# Fitting a minibinder to a UBC core domain

An arginine sits on a loop of our target, a UBC core domain-containing protein from Bilateria, beside strands bearing aromatic and aliphatic side chains. Arginine offers a partner both a positive charge and a flat surface to lie against.

Target: MGNIQEQMYYGEGAGDGDKRSMSRQGSKKQLPQVPQQEGGMTPPRPTSAIPPQDHNSSMAGYGQFFLEYALLAEYNQLHKQKLPGVYVIPSAKSPLHWFGVLFIRQGLYQEGVFKFDLLIPENYPDGDCPRLIFHPAVFHPIIDPISGELDVKRAFTKWKRNINHLWQVLLYARRVFYKIDTKSPLNQEAATLYEEDCDMFKSRVCDTVELSKLKRYDPPYSDDPHAIKFSRWDESKHGETLRTITTPKIPQEVDVNKNAQTSGLSWIKPGNIQIFSKD

Starting minibinder, 73 residues: MYSEVLKELKEKNAKVEPESFMETGSGIKGVVMAVTFKDKDGEEKKKEYLFLPANMDPKKTVEDLKEALKEIN

Structure prediction before any mutation:
């Protein structure tokens, strides 16, 4: 029974590195990378898309442009962070919805391929914390067994603009699989099994990991062009891509930014669509 | 662009093979590799998935993958 807890603590500490702990989120990182209001003395300016308007209408227009700008800056900040196994892409239709996938490589959940949605409130960063929802739901003490929602609020009880950032939520979503928290659980069955019947907990986790690997091939829920799709390996369809990326001379050296521009992401900078994890 | 990473995995006695393809409709795409490590008895000890994107900045991606490989095993 206690072996799961001891094993998990050692695995997370050894494999994950404490250097990327959430303790950094409350200090200095947010300030340099958060999109700042451009000089305190000048009004926020749309870069060129919308001309200035009357007071009554311009506040709504400015709010939308600042929100999109702030979220793009948050997205660009992700590649400055170490987020192993975490890959996200903002929706082509909304900067408030990011599609994601999480690869867990060590511990009880290893080999898991967990797809998720990151849902950002419309009044970001002044609202409640972002929400993160796994599809399908994952058997875990702090993930809702019906909705698949991760308890993000326990780590971000009061969202603080310019201190809390989306990369911290993503890192937290990864860390909950390496260090299992059973306090005030969203899934009481999972919390109880973790504490009292480690063999059954491991069995249920194994089932949820295998389900994640199978369900990744389900068609995306959304028709969004950026919804993440997995296809089983098919040499006739995918072999040329593999050969291209594994040879010393790669055509992509021509211009990676052109692919980003053709994606239809008018609010995401070309060449900055990056997969934030590497392993 | 990833040949050096794959060579390093082979030197660590890992079996590396394509397993799936991950993509968005108009954005990111690449190959998910299954990386299987075996113990001294030839039994599968550990299996990991490594995503190799096809349409991202290859220099930064390779550097990041090499760093991650130092943590495998």
């Amino acid at each position: 029974m206690g072996n799961i807890q001891e094993q998990m603590y050692y695995g997370e500490g050894a494999g994950d590195g404490d250097k990327r702990s959430m303790s950094r989120q409350g200090s200095k990182k947010q300030l340099p990378q958060v999109p700042q209001q451009e000089g305190g003395m000048t009004p926020p300016r749309p870069t060129s898309a919308i001309p200035p308007q009357d007071h009554n209408s311009s506040m709504a227009g400015y709010g939308q442009f600042f929100l999109e700008y702030a979220l793009l800056a948050e997205y660009n900040q992700l590649h400055k962070q170490k987020l192993p196994g975490v890959y996200v892409i903002p929706s082509a239709k909304s900067p408030l919805h990011w599609f994601g996938v999480l690869f867990i490589r060590q511990g009880l959940y290893q080999e898991g391929v967990f797809k998720f949605d990151l849902l950002i409130p419309e009044n970001y960063p002044d609202g409640d914390c972002p929400r993160l929802i796994f599809h399908p739901a994952v058997f875990h003490p702090i993930i809702d067994p019906i909705s698949g929602e991760l308890d993000v609020k326990r780590a971000f009880t009061k969202w603080k603009r310019n201190i809390n950032h989306l990369w911290q939520v993503l890192l937290y979503a990864r860390r909950v699989f390496y260090k299992i928290d059973t306090k005030s659980p969203l899934n009481q069955e999972a919390a109880t099994l973790y504490e009292e019947d480690c063999d059954m907990f491991k069995s249920r986790v194994c089932d949820t990991v295998e389900l994640s690997k199978l369900k990744r091939y389900d068609p995306p829920y959304s028709d969004d062009p950026h919804a993440i799709k997995f296809s089983r390996w098919d040499e006739s369809k995918h072999g040329e891509t593999l050969r291209t990326i594994t040879t010393p001379k790669i055509p992509q050296e021509v211009d990676v930014n052109k692919n980003a521009q053709t994606s239809g992401l008018s609010w995401i900078k070309p060449g900055n669509i990056q997969i934030f994890s590497k392993d | 662009m990833y040949s050096e990473v794959l060579k390093e995995l082979k030197e660590k006695n890992a079996k590396v093979e394509p397993e799936s393809f991950m993509e968005t409709g108009s954005g990111i795409k690449g190959v998910v590799m299954a990386v299987t490590f075996k113990d001294k008895d030839g039994e599968e000890k550990k299996k990991e998935y490594l995503f190799l994107p096809a349409n991202m900045d290859p220099k930064k991606t390779v550097e990041d993958l090499k760093e991650a490989l130092k943590e495998i095993n």

The structures here are predictions, and every change in binding is a computational model's assessment of them rather than a measurement. Each round mutates the parent sequence, the best design so far.

## The arginine loop

Problem: What does E to F at position 48 do?

Solution: Predicted affinity rises sharply, and this becomes the parent sequence. Both side chains, on binder strand 3, rest against the target's arginine, R105, but the ring may cover it better in this setting. The binder also shifts, gaining hydrogen bonds to target Q110 and G85.

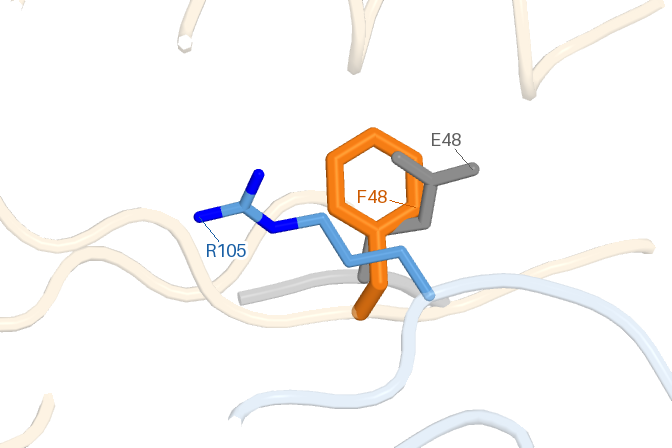
E to F at position 48, with the old side chain gray, the new one orange and target R105 blue. Throughout, dashed lines are the polar contacts of just the one model drawn; the description keeps to bonds found in a majority of the models.

## The first strand and its surroundings

Problem: How do M to E at position 1, M to Y at 22 and G to F at 25 fare?

Solution: Together they are expected to hurt. The new F25 reaches target P220 and D223, but position 22 loses target V101 and F103, and the binder's first two residues lose their backbone hydrogen bonds to target I245.

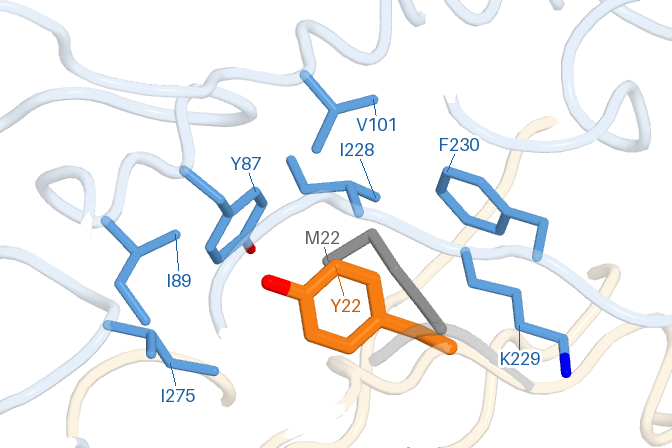
M to Y at position 22, with target V101, I228 and F230.

Problem: What about S to L at position 20, F to Y at 21 and E to D at 71?

Solution: Predicted affinity holds about steady, so the parent sequence stays. The two strand 1 mutations add packing against target R216, F230 and W233, while position 71 loses its salt bridge to target R174. These changes may cancel.

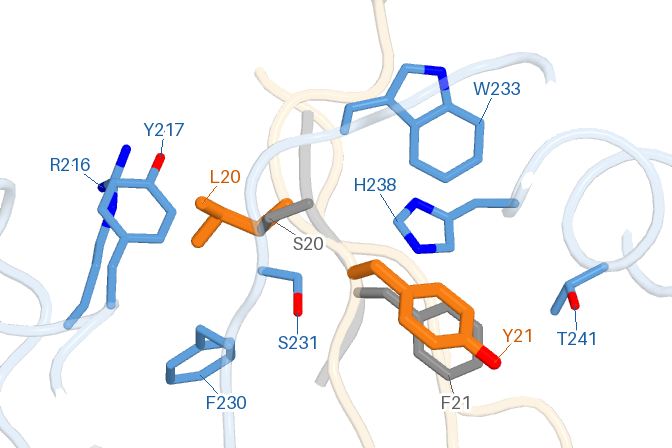
F to Y at position 21 and S to L at 20, with target Y217, W233 and H238.

Problem: Does S to D at position 3 matter?

Solution: The design is about level by the score and is not kept. Either residue, in binder helix 1, touches target P248.

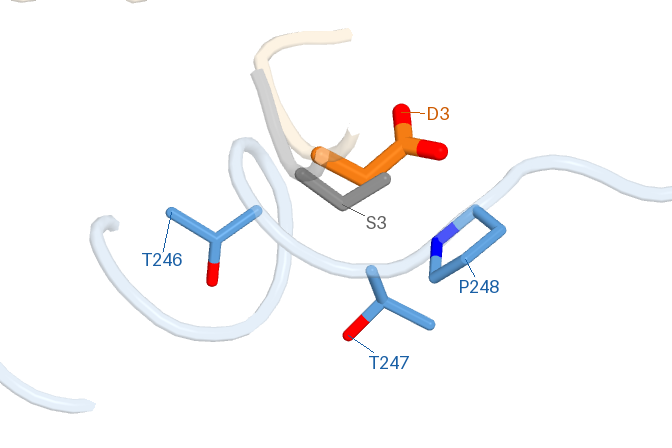
S to D at position 3, with target T246, T247 and P248.

Problem: What follows from A to L at position 54?

Solution: Predicted affinity hardly moves, and alanine stays. The larger loop residue settles against target T244 and I245, but the binder shifts and its K70 approaches target K82, a possible offsetting repulsion.

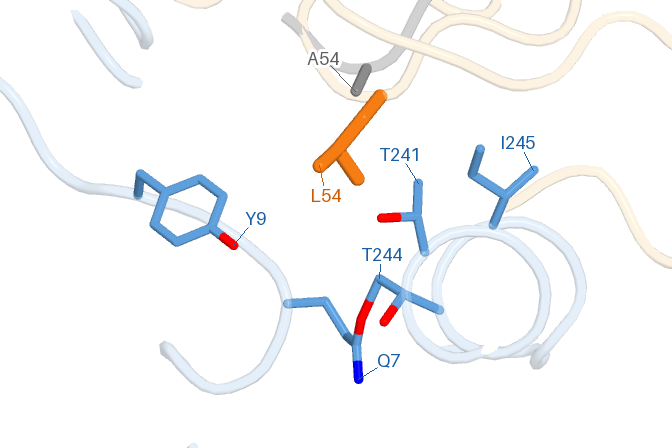
A to L at position 54, with target T241, T244 and I245.

Problem: What do E to D at position 19, F to L at 21 and K to M at 47 bring?

Solution: This is a poorer predicted binder. Positions 19 and 47 keep their partners, but leucine at 21 loses target T241, perhaps because it covers less of that helix than a ring does. The binder's N-terminal hydrogen bonds to target I245 also disappear.

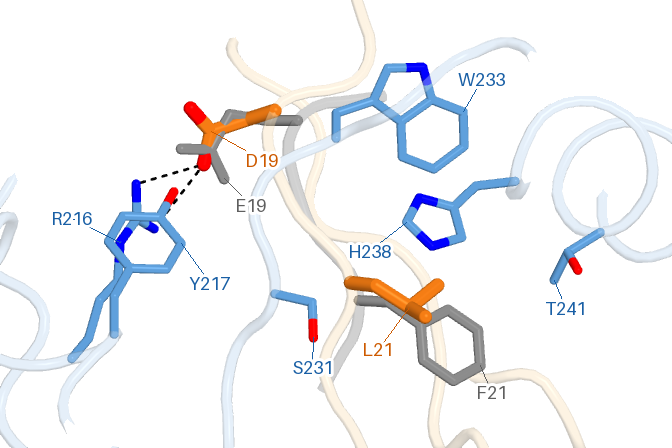
F to L at position 21 and E to D at 19, with target R216, H238 and T241.

## The second helix

Problem: How does the binder take K to Y at position 47, D to H at 57 and K to Q at 60?

Solution: Predicted affinity falls. Position 47 keeps its contacts, 57 has no lasting ones, and 60 only grazes the target. Binder Y49 loses target K213, but the contacts offer no clear explanation.

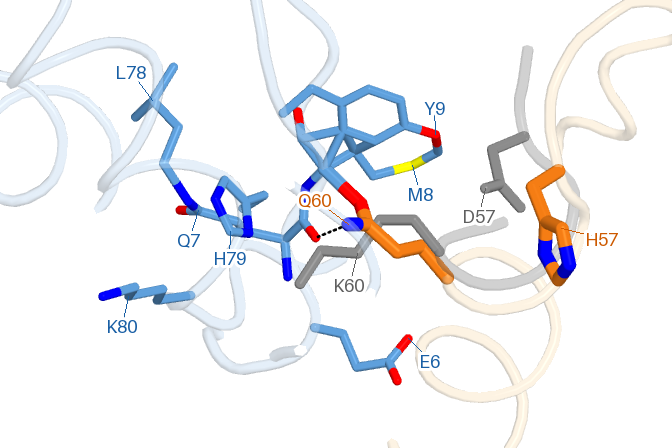
K to Q at position 60 and D to H at 57, with target L78, H79 and K80.

Problem: What happens with S to Q at position 20, S to L at 26 and D to W at 64?

Solution: The result is expected to be a weaker binder. Binder D64 forms a salt bridge with target R105 and hydrogen bonds with target G85 and Y87. Tryptophan keeps none of these, although positions 20 and 26 gain packing.

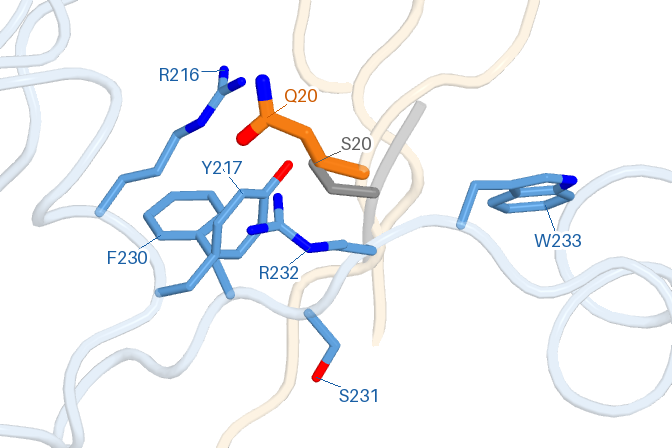
S to Q at position 20, with target R216 and Y217.

Problem: And E to D at position 19, D to N at 57 and D to L at 64?

Solution: They roughly tie with the parent sequence, which stays. Position 19 keeps its salt bridge to target R216, and 57 remains uninvolved. Leucine also forfeits the contacts at 64, so that loss alone probably does not explain the previous round.

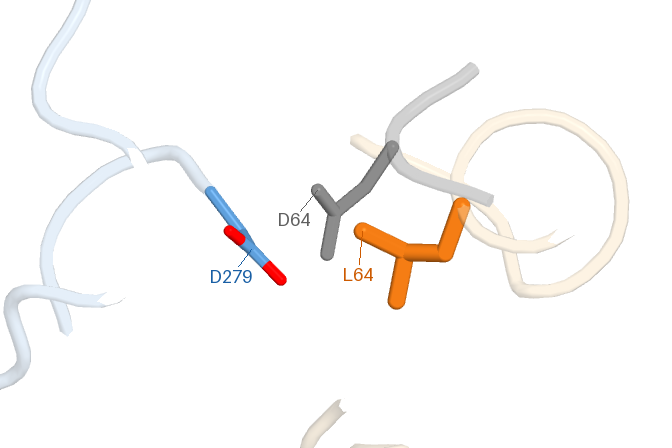
D to L at position 64, with the old binder overlaid on the new pose and target D279 shown.

## Across the sheet and its flanks

Problem: What comes of K to I at position 45, F to E at 48 and F to L at 51?

Solution: The design is inferior by the score. These strand 3 positions show no change of partners, but the binder shifts and strand 1 loses packing on target I89 and V101. Removing two rings may contribute.

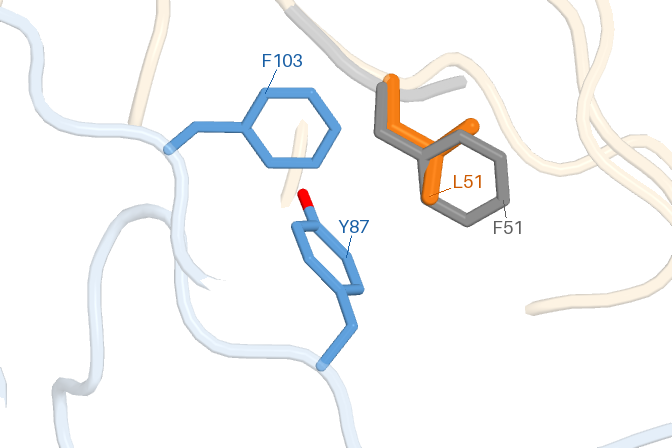
F to L at position 51, with target Y87 and F103.

Problem: Where do M to Y at position 22, L to I at 50 and F to I at 51 lead?

Solution: Predicted affinity falls. Position 50 loses a faint contact and 51 retains target Y87 and F103. Tyrosine at 22 gives up target V101, F103 and I228, suggesting that its rigid, polar-tipped ring suits this hydrophobic patch poorly.

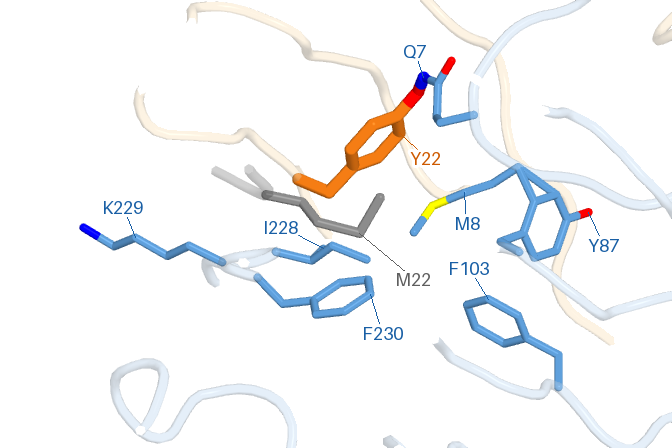
M to Y at position 22, with target F103, I228 and F230.

Problem: What is the effect of F to Y at position 48?

Solution: The added hydroxyl is expected to hurt. Both rings lie against target R105, so the contacts leave the difference unexplained.

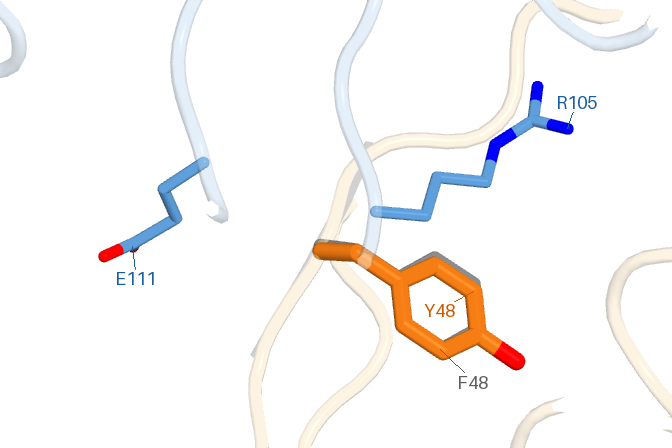
F to Y at position 48, with target R105 and E111.

Problem: How about Y to Q at position 2, P to V at 18 and E to Q at 71?

Solution: They make a poorer predicted binder. Valine preserves packing on target W233 and L242. However, position 2 releases target I245, and neutral glutamine at 71 cannot form the salt bridge to target R174. Either loss could matter.

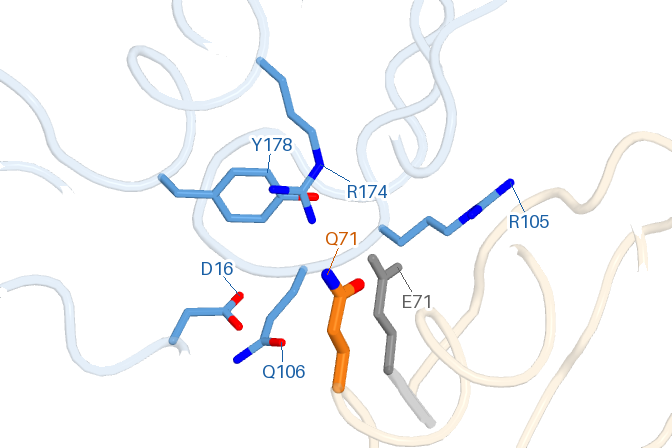
E to Q at position 71, with target Q106 and R174.

Problem: What do M to I at position 22, T to Y at 24 and F to E at 48 do?

Solution: Predicted affinity rises, and all three mutations are kept. Binder I22 holds target I228 and F230 despite losing V101 and F103, while binder Y24 lies on target I89 and I228. In the shifted pose, the restored E48 touches target F103, makes a backbone hydrogen bond to target R105 and pairs its charge with target R216. That new setting may explain why glutamate works here.

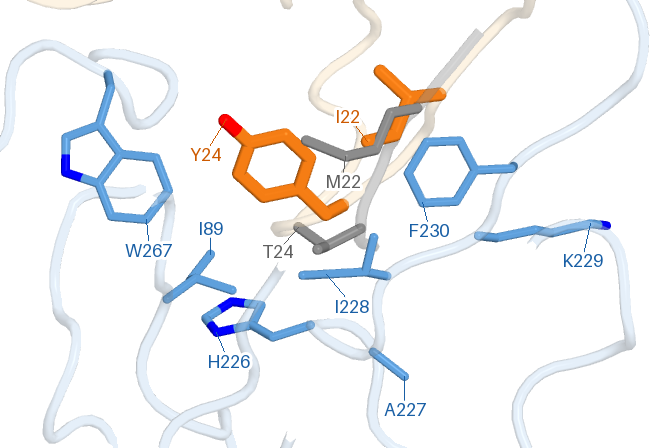
T to Y at position 24 and M to I at 22, with target I89, I228 and F230.

## The whole interface

That last round gives the best design overall: MYSEVLKELKEKNAKVEPESFIEYGSGIKGVVMAVTFKDKDGEEKKKEYLFLPANMDPKKTVEDLKEALKEIN

It is a far better predicted binder than the start, with a confidently modelled interface. Only positions 22 and 24 differ from the starting sequence, so the gain belongs to that pair, though no round separates them.

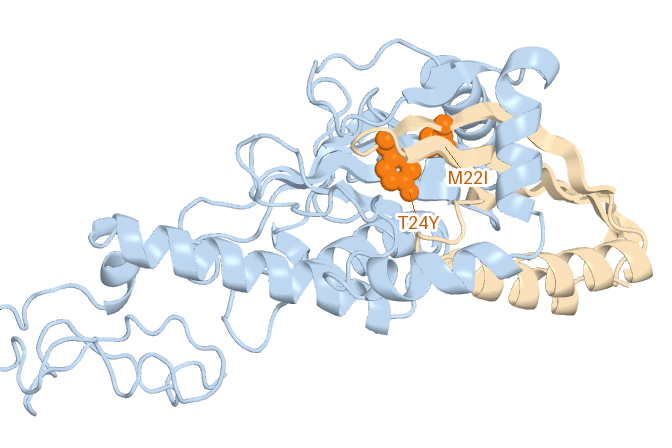
The final complex, with the target pale blue, the binder pale orange and side chains that differ from the start as orange spheres.

The predictions favor a binder strand whose positions 21 and 23 pair backbones with target S231 and K229. Along it, they favor isoleucine at 22 together with tyrosine at 24, covering target I89, I228 and F230. An aromatic ring at 21 and an acid at 19, facing target R216, also appear suitable.

Position 48 depends on context: phenylalanine against target R105 is favored with the original strand 1, while glutamate reaches target R216 in the final pose. Binder D64 also engages R105 but seems replaceable.

The clearest thing to avoid is tyrosine in place of phenylalanine at 48. Tyrosine at 22, leucine at 21 and aliphatic replacements for the ring at 51 appear only in poorer predicted binders, though always alongside other mutations.